The surface this binder covers is a mostly hydrophobic patch of strands, bordered by loops and acidic side chains. It belongs to a DUF2577 domain-containing protein from Paenibacillus, and the binder is a minibinder of 94 residues.

Target sequence: MLDVIKKAGIGAVEAGQPVQVQFGQVVSLQPLAVRLDQRLTLPSGALVVPESLAARVLAVGDSLILLRMQGGQSYVVLDRMVTP

Starting binder sequence: DKHSLKIDIDKLIDILKNSKDPAKDVGQIFKDAINKNKDASFMDLIEGAADILEVVFGSSDLSNDDKMEITDAVVDVYHEALASGGSKYPVIHQ

Here is the predicted structure of the unmutated complex.
Amino acid sequence: MLDVIKKAGIGAVEAGQPVQVQFGQVVSLQPLAVRLDQRLTLPSGALVVPESLAARVLAVGDSLILLRMQGGQSYVVLDRMVTP
Amino acid sequence: DKHSLKIDIDKLIDILKNSKDPAKDVGQIFKDAINKNKDASFMDLIEGAADILEVVFGSSDLSNDDKMEITDAVVDVYHEALASGGSKYPVIHQ
Repeated sequence: MLDVIKKAGIGAVEAGQPVQVQFGQVVSLQPLAVRLDQRLTLPSGALVVPESLAARVLAVGDSLILLRMQGGQSYVVLDRMVTP
Repeated sequence: DKHSLKIDIDKLIDILKNSKDPAKDVGQIFKDAINKNKDASFMDLIEGAADILEVVFGSSDLSNDDKMEITDAVVDVYHEALASGGSKYPVIHQ
């Protein structure tokens, strides 16, 4: 009982706070796909692309700032990074 | 937390329920928060946008089209803040 309540509470806190900044690299344009690490590539269906970014030309290899939305099922593309 | 934008969550919720133009009004919430925190860092701007969008995407009262329109408005405000900040935000240059 107590352990179930603790796990439920921890899960709710994580779900309630978890918009997280992540970085990815464009690996495909048609369809758009973004790689987060060596084993995870986001398909276009997981990406929310704002109009301001859609008007800009993206290229394979571009680095993107992503916001992982609540639940981890959608990522908003916030901006394109310029590599320092 | 002295690095966080202070988003008026109660006003945001009211806008999502009652506003005729929620994208404009949510954008204004973000602009107001940025103006009140003139020393906001780049990460504060990103986290502020994220906090707003968490509430928007958690709303059951909005269509997907409304959520997308509000997302566009929030991202536009973020870009305007970067443009106004100039060298203050060295991660993003265009």

At the start, the binder's third helix lays I46, A50, L53 and F57 across target residues V21, I65, L67, M69, V76 and L78. Its fourth helix runs from target V48, P50 and E51 to D79, and binder I92, in a loop, reaches target D79 and M81.

Every structure and outcome here comes from computational prediction, and no binding was measured. Each mutant is made from the best design so far, the incumbent, and compared with it.

## Mutant 1: I92→V

The swap I92→V leaves the score about level. Isoleucine in this binder loop rests against target D79 and M81, whereas valine, a carbon shorter, only grazes D79, R80 and V82. Loosening the contact costs little, which suggests that it carries little weight. The starting design remains the incumbent.

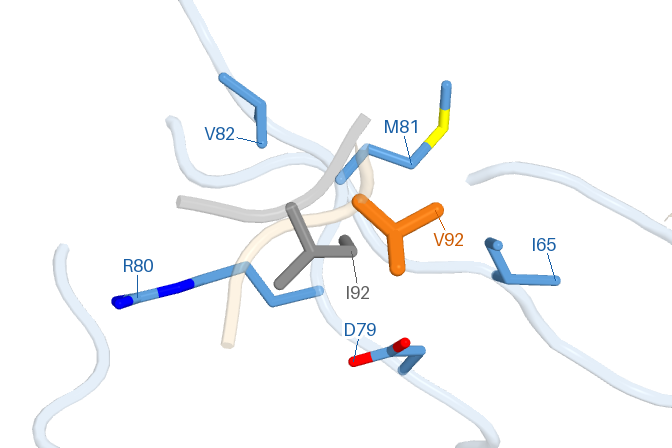
Binder I92→V near target D79, R80, M81 and V82, with the old side chain gray, the new one orange and the target's residues blue. Throughout, dashed lines are the polar contacts of just the one model drawn; the text goes by what most predictions agree on, which may be fewer bonds.

## Mutant 2: E54→A

With E54→A, the modelled interaction is essentially unchanged. Glutamate on the third helix leans on target V19, and alanine keeps that contact although the binder shifts position. A valine offers a carboxylate no partner, so the charge appears dispensable in this design. The swap is not kept.

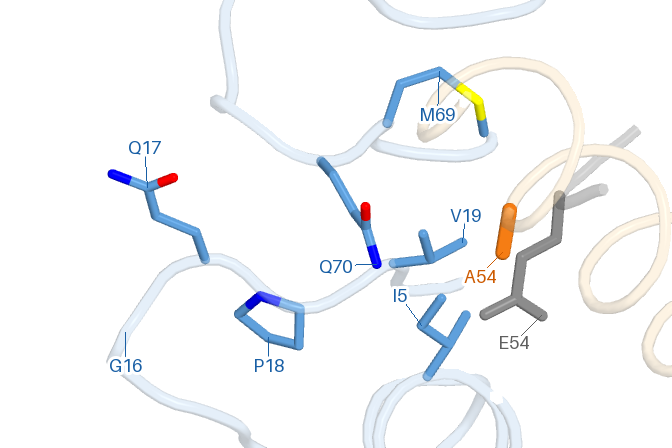
Binder E54→A with target P18, V19, M69 and Q70.

## Mutant 3: A50→F + E54→K

The pair A50→F + E54→K is inferior by the score. In the incumbent, these third-helix residues touch target L67 and V19 respectively. The mutant cannot be placed reliably on the target, so there are no new contacts to read. The added ring, the reversed charge or both could be responsible, and both are dropped.

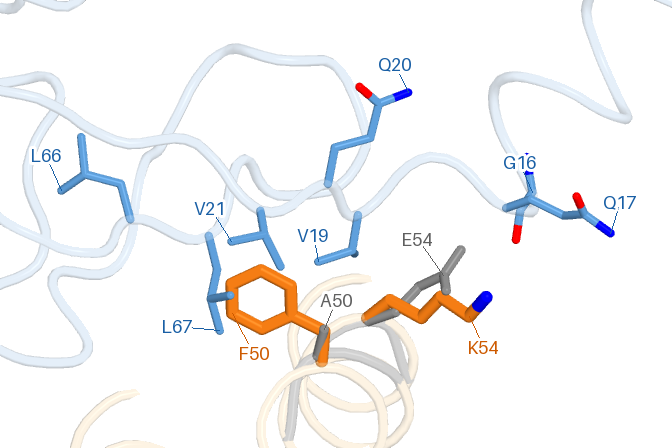
Binder A50→F + E54→K, laid onto the earlier design's pose, near target V19, Q20, V21 and L67.

## Mutant 4: A50→V

On its own, A50→V weakens the modelled interaction. Alanine's methyl group meets target L67, but with valine the prediction finds no dependable arrangement. Valine branches right beside the backbone and suits helices less well than alanine, so it may crowd this spot or strain the helix. Alanine stays.

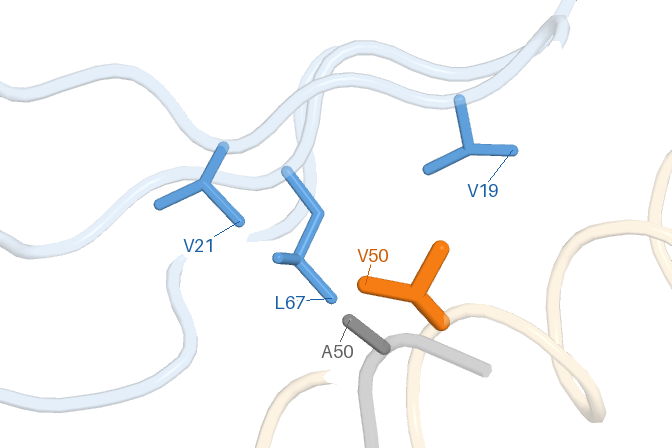
Binder A50→V with target V19, V21 and L67.

## Mutant 5: A50→I + D76→S

The score places A50→I + D76→S below the incumbent. Binder A50 originally touches target L67, while D76, on the fourth helix, just brushes target S52. The mutant's placement is uncertain. Isoleucine shares valine's branching and may share its difficulty, but the serine could also contribute. Neither swap is retained.

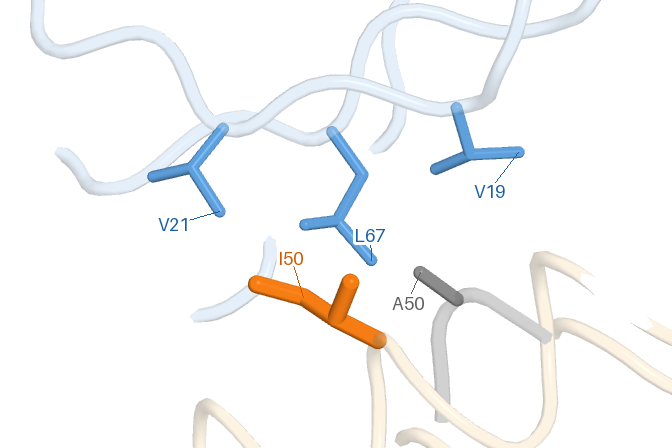
Binder A50→I with target V19, V21 and L67.

## Mutant 6: F42→Y + E54→K

For F42→Y + E54→K, the modelled interaction gets weaker. Binder F42, on the third helix, lies at the fringe of target I65, and E54 lies against V19. No trustworthy complex emerges after the swaps. Both mutants containing K54 have lost ground, which casts suspicion on lysine, but each carries another change, here a hydroxyl added near a hydrophobic residue. The incumbent stands.

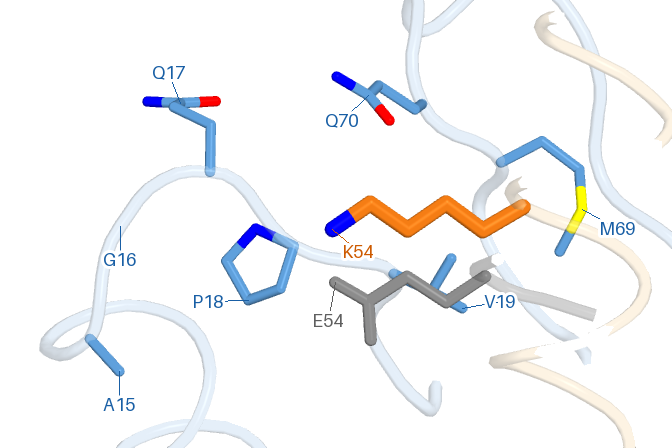
Binder E54→K with target Q17, P18, V19, M69 and Q70.

## Mutant 7: K36→N + V75→A

The combination K36→N + V75→A is far superior by the score. Binder position 36, on the second helix, makes no consistent contact with the target before or after. On the fourth helix, V75 touches target P50 and L78, while the smaller alanine touches only P50.

The gains appear on the third helix. Binder A50 now meets target Q20, and F57 lies against target Q70 and hydrogen bonds to it through the binder's backbone. One reading is that less bulk at position 75 lets both helices settle more closely. Neither swap is tried alone, however, so the credit belongs to the pair. This mutant becomes the incumbent.

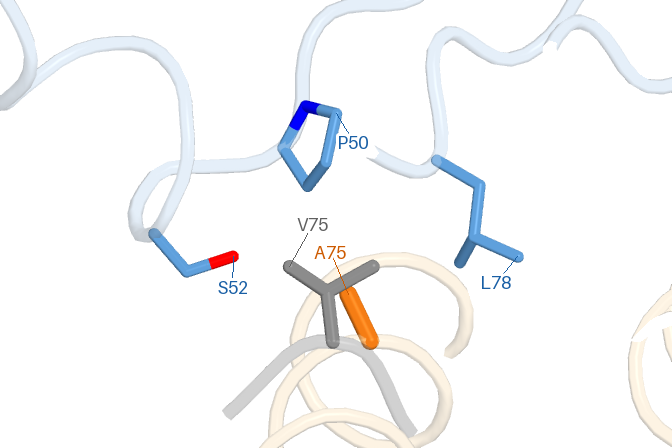
Binder V75→A with target P50, S52 and L78.

## Mutant 8: F57→L

After F57→L, the modelled interaction is much weaker. The phenylalanine, on the third helix, is surrounded by target V48, M69, Q70 and V76, and its backbone hydrogen bonds to Q70. With leucine, the binder has no well-defined position. Leucine is hydrophobic too, so the site probably needs the reach and flat face of the ring. F57 is retained.

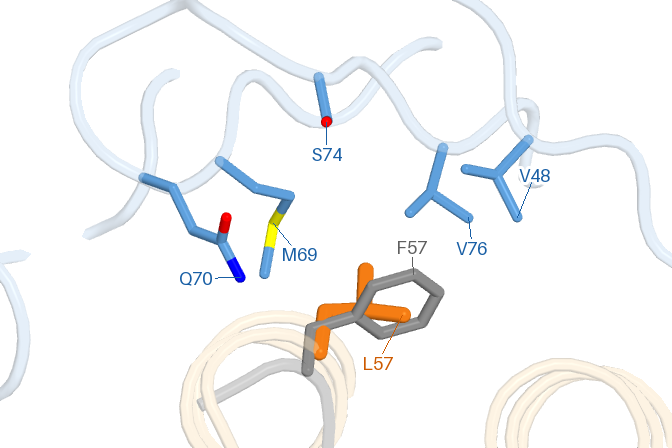
Binder F57→L with target V48, M69, Q70, S74 and V76.

## Mutant 9: A50→F

Made in the current incumbent, A50→F scores about the same. Alanine touches target Q20 and L67; phenylalanine keeps L67 and trades Q20 for M69. Position 50 can therefore hold a large side chain, at least in this design. The earlier losses with valine and isoleucine may reflect branching near the backbone, or the different binder they were made in. The swap is not adopted.

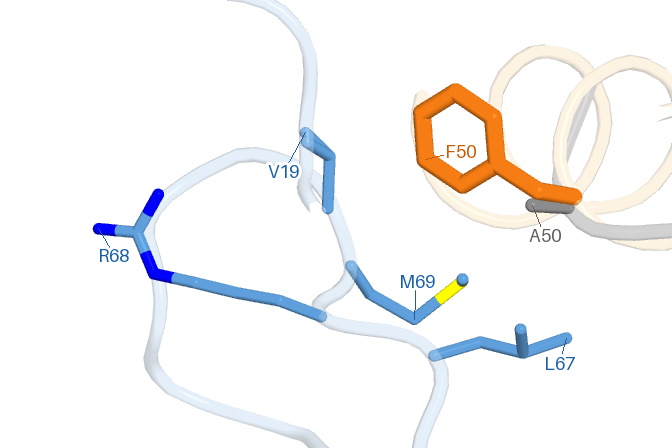
Binder A50→F, with the old binder laid onto the new pose, near target V19, L67, R68 and M69.

## Mutant 10: Y78→M

The swap Y78→M proves far inferior by the score. Binder Y78, on the fourth helix, presses against target L78 and D79 and hydrogen bonds to D79. The methionine mutant yields no credible placement. Its flexible side chain offers neither a rigid ring nor a hydroxyl, and either loss could explain the result. Tyrosine stays.

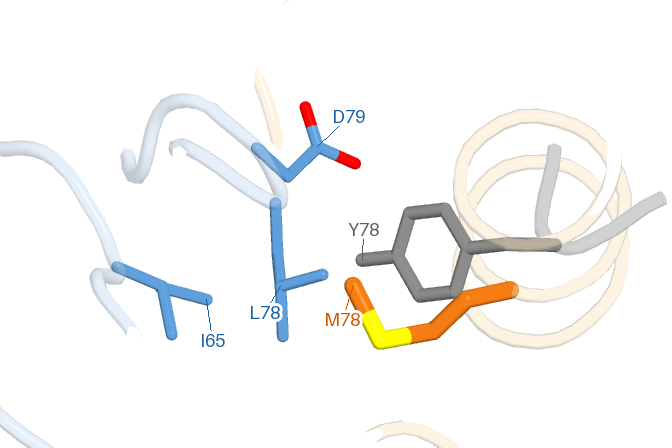
Binder Y78→M with target I65, L78 and D79.

## Mutant 11: D72→R

With D72→R, the modelled interaction weakens sharply. Binder D72, on the fourth helix, sits against target E51, placing like charges close together, so arginine might seem a natural remedy. Yet the aspartate also hydrogen bonds to the backbone of E51, and with arginine the complex is no longer predicted with confidence. A short acceptor for that backbone bond seems worth more than a matching charge, though arginine's bulk may also interfere. The swap is discarded.

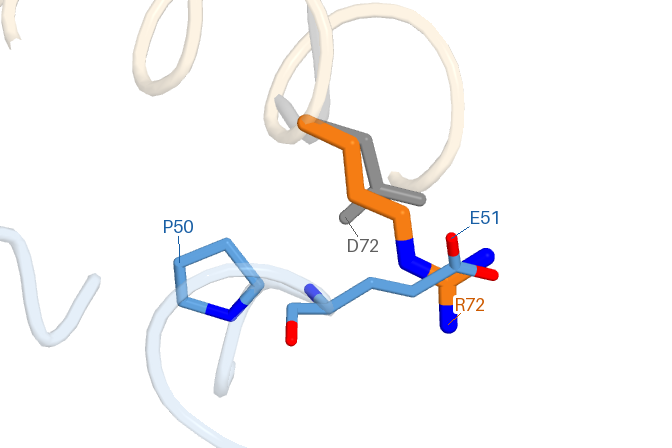
Binder D72→R, laid onto the earlier design's pose, beside target P50 and E51.

## Mutant 12: L82→K

By the score, L82→K is superior. Leucine on the binder's fourth helix hardly reaches target D79, whereas lysine forms a salt bridge with it. Hydrogen bonds also appear from binder E54 to the backbone of target Q70, and from binder H79 to the backbone of target L78. The likely lesson is that a long, positive side chain suits this acidic edge better than a hydrophobic one. The mutant takes over as incumbent.

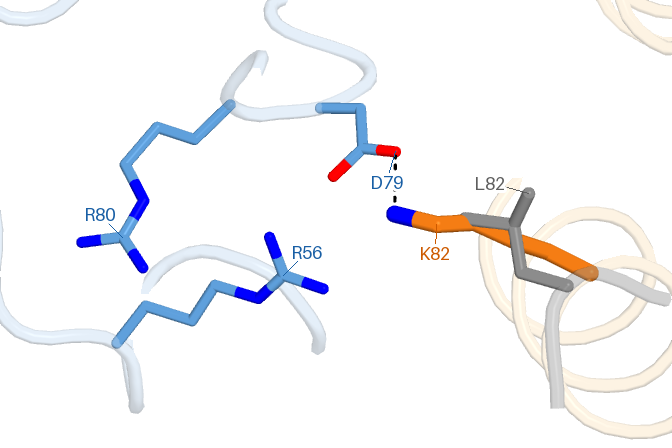
Binder L82→K with target R56, D79 and R80.

## Mutant 13: L53→I + I92→L

Together, L53→I + I92→L make the modelled interaction much weaker. Binder L53, on the third helix, spans target M69 and V76, but isoleucine reaches only M69. In the loop, leucine at 92 loses the contact with target M81. The binder shifts, and E54 and F57 both lose their hold on target Q70.

Since position 92 accepted valine earlier, the altered branching at 53 is the likelier cause, although this pair cannot establish it. Neither swap goes forward.

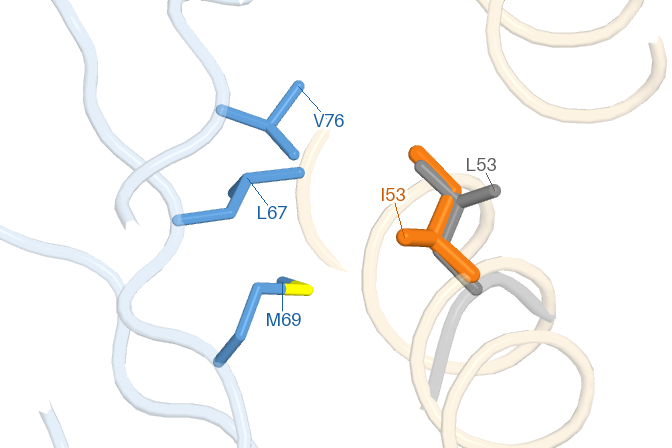
Binder L53→I, with the old binder laid onto the new pose, near target L67, M69 and V76.

## Mutant 14: I92→Y

The score hardly moves with I92→Y. Isoleucine lies against target M81, and tyrosine lies against R80 instead. The binder's loop seems able to accommodate a larger residue by changing partners, with no net benefit. The incumbent keeps isoleucine.

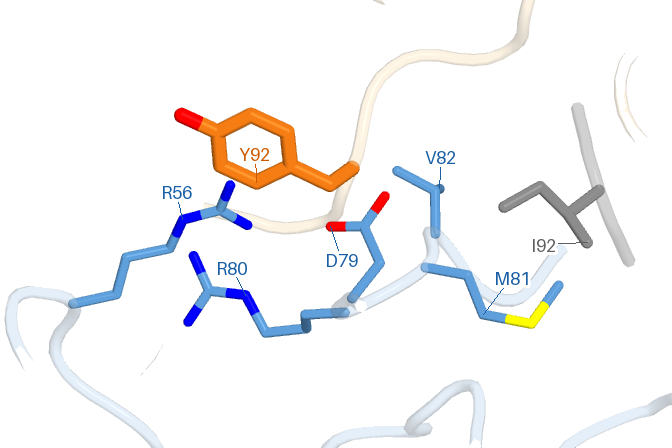
Binder I92→Y, with the old binder laid onto the new pose, near target D79, R80, M81 and V82.

## Mutant 15: M68→K

The modelled interaction gets stronger with M68→K. Methionine on the binder's fourth helix touches target V48, while lysine forms a salt bridge with target E51. The binder shifts and gives up the hydrogen bond from the backbone of F57 to target Q70, but the new charge pair apparently outweighs the losses.

Compare D72→R, which also brought a positive charge toward E51. Supplying it from position 68, a helical turn away, leaves D72 and its backbone bond in place. This mutant is the new incumbent.

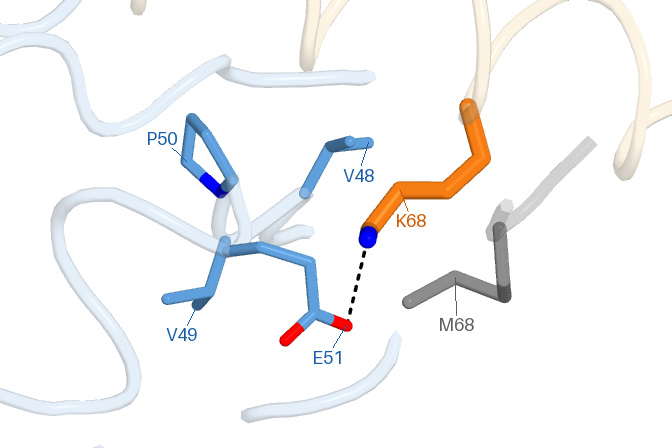
Binder M68→K with target V48, V49, P50 and E51.

## Mutant 16: I46→V

Making I46→V brings no clear change in the score. Isoleucine on the third helix touches target V21, I65 and L78, and valine keeps V21 and L78. Losing I65 seems affordable while the rest of the hydrophobic contact persists. The swap is not carried forward.

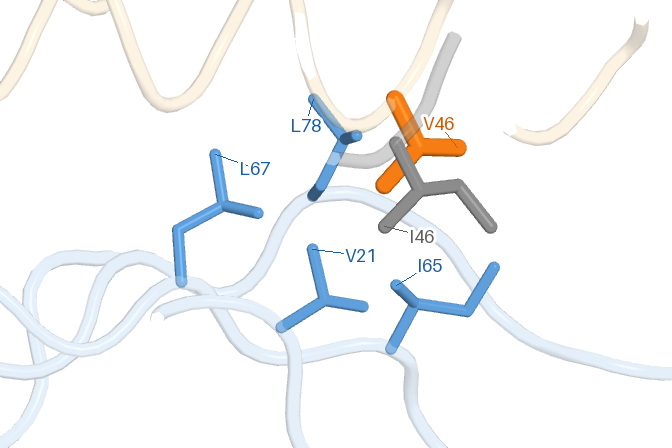
Binder I46→V with target V21, I65, L67 and L78.

## Mutant 17: I92→Y

Repeated in the incumbent that carries K68, I92→Y again leaves the modelled interaction about as strong as before. This time tyrosine touches target M81, as isoleucine does, and the binder shifts position. The result supports the view that this loop position is permissive, and the incumbent is unchanged.

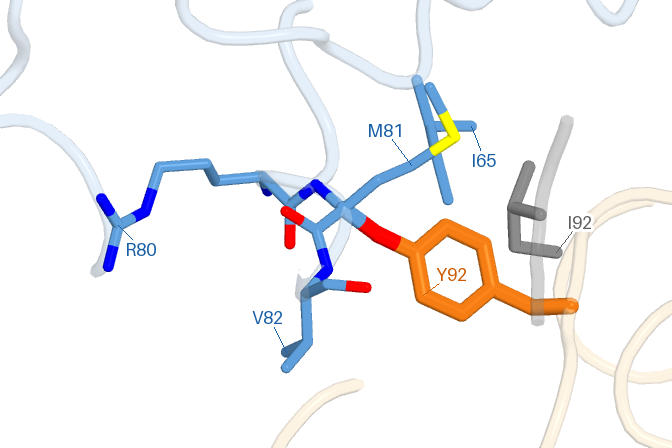
Binder I92→Y, with the old binder laid onto the new pose, near target I65, R80, M81 and V82.

## What the target wants

The best design overall is mutant 15, which carries K36→N + M68→K + V75→A + L82→K. It is far superior to the start by the score, and its interface is predicted with confidence.

Final binder sequence: DKHSLKIDIDKLIDILKNSKDPAKDVGQIFKDAINNNKDASFMDLIEGAADILEVVFGSSDLSNDDKKEITDAVADVYHEAKASGGSKYPVIHQ

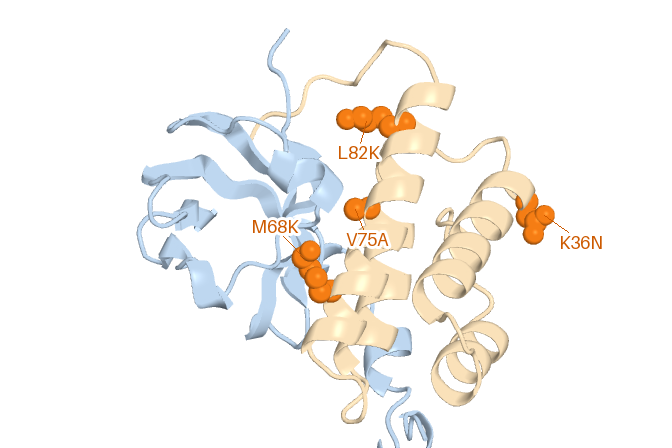
The whole final complex, with the target pale blue, the binder pale orange and the side chains that differ from the start shown as orange spheres.

The predictions favor a hydrophobic center supplied largely by the binder's third helix. Binder F42, M43 and I46 cover target V21, I65 and L78, and A50 meets target Q20 and L67. Binder L53 spans target M69 and V76, while F57 fits among target V48, M69, Q70, S74 and V76. Position 57 appears to need its ring, and leucine is the safer choice at 53. Beside them, binder E54 hydrogen bonds to target Q20 and the backbone of Q70.

On the fourth helix, the predictions favor alanine at 75 against target P50, with the caveat that it arrived together with N36. Each acidic edge of the target is best met by a hydrogen bonding residue and a lysine: binder D72 and K68 for target E51, and binder Y78 and K82 for target D79. Binder positions 46 and 92 are more forgiving, with valine accepted at either and tyrosine at 92.

The predictions argue against valine at binder position 50 and, less certainly, against isoleucine at 50 or 53 and lysine at 54. They argue most strongly against leucine at 57, methionine at 78 and arginine at 72. Positive charge is favored where it can reach a target carboxylate without displacing a side chain that already makes a hydrogen bond.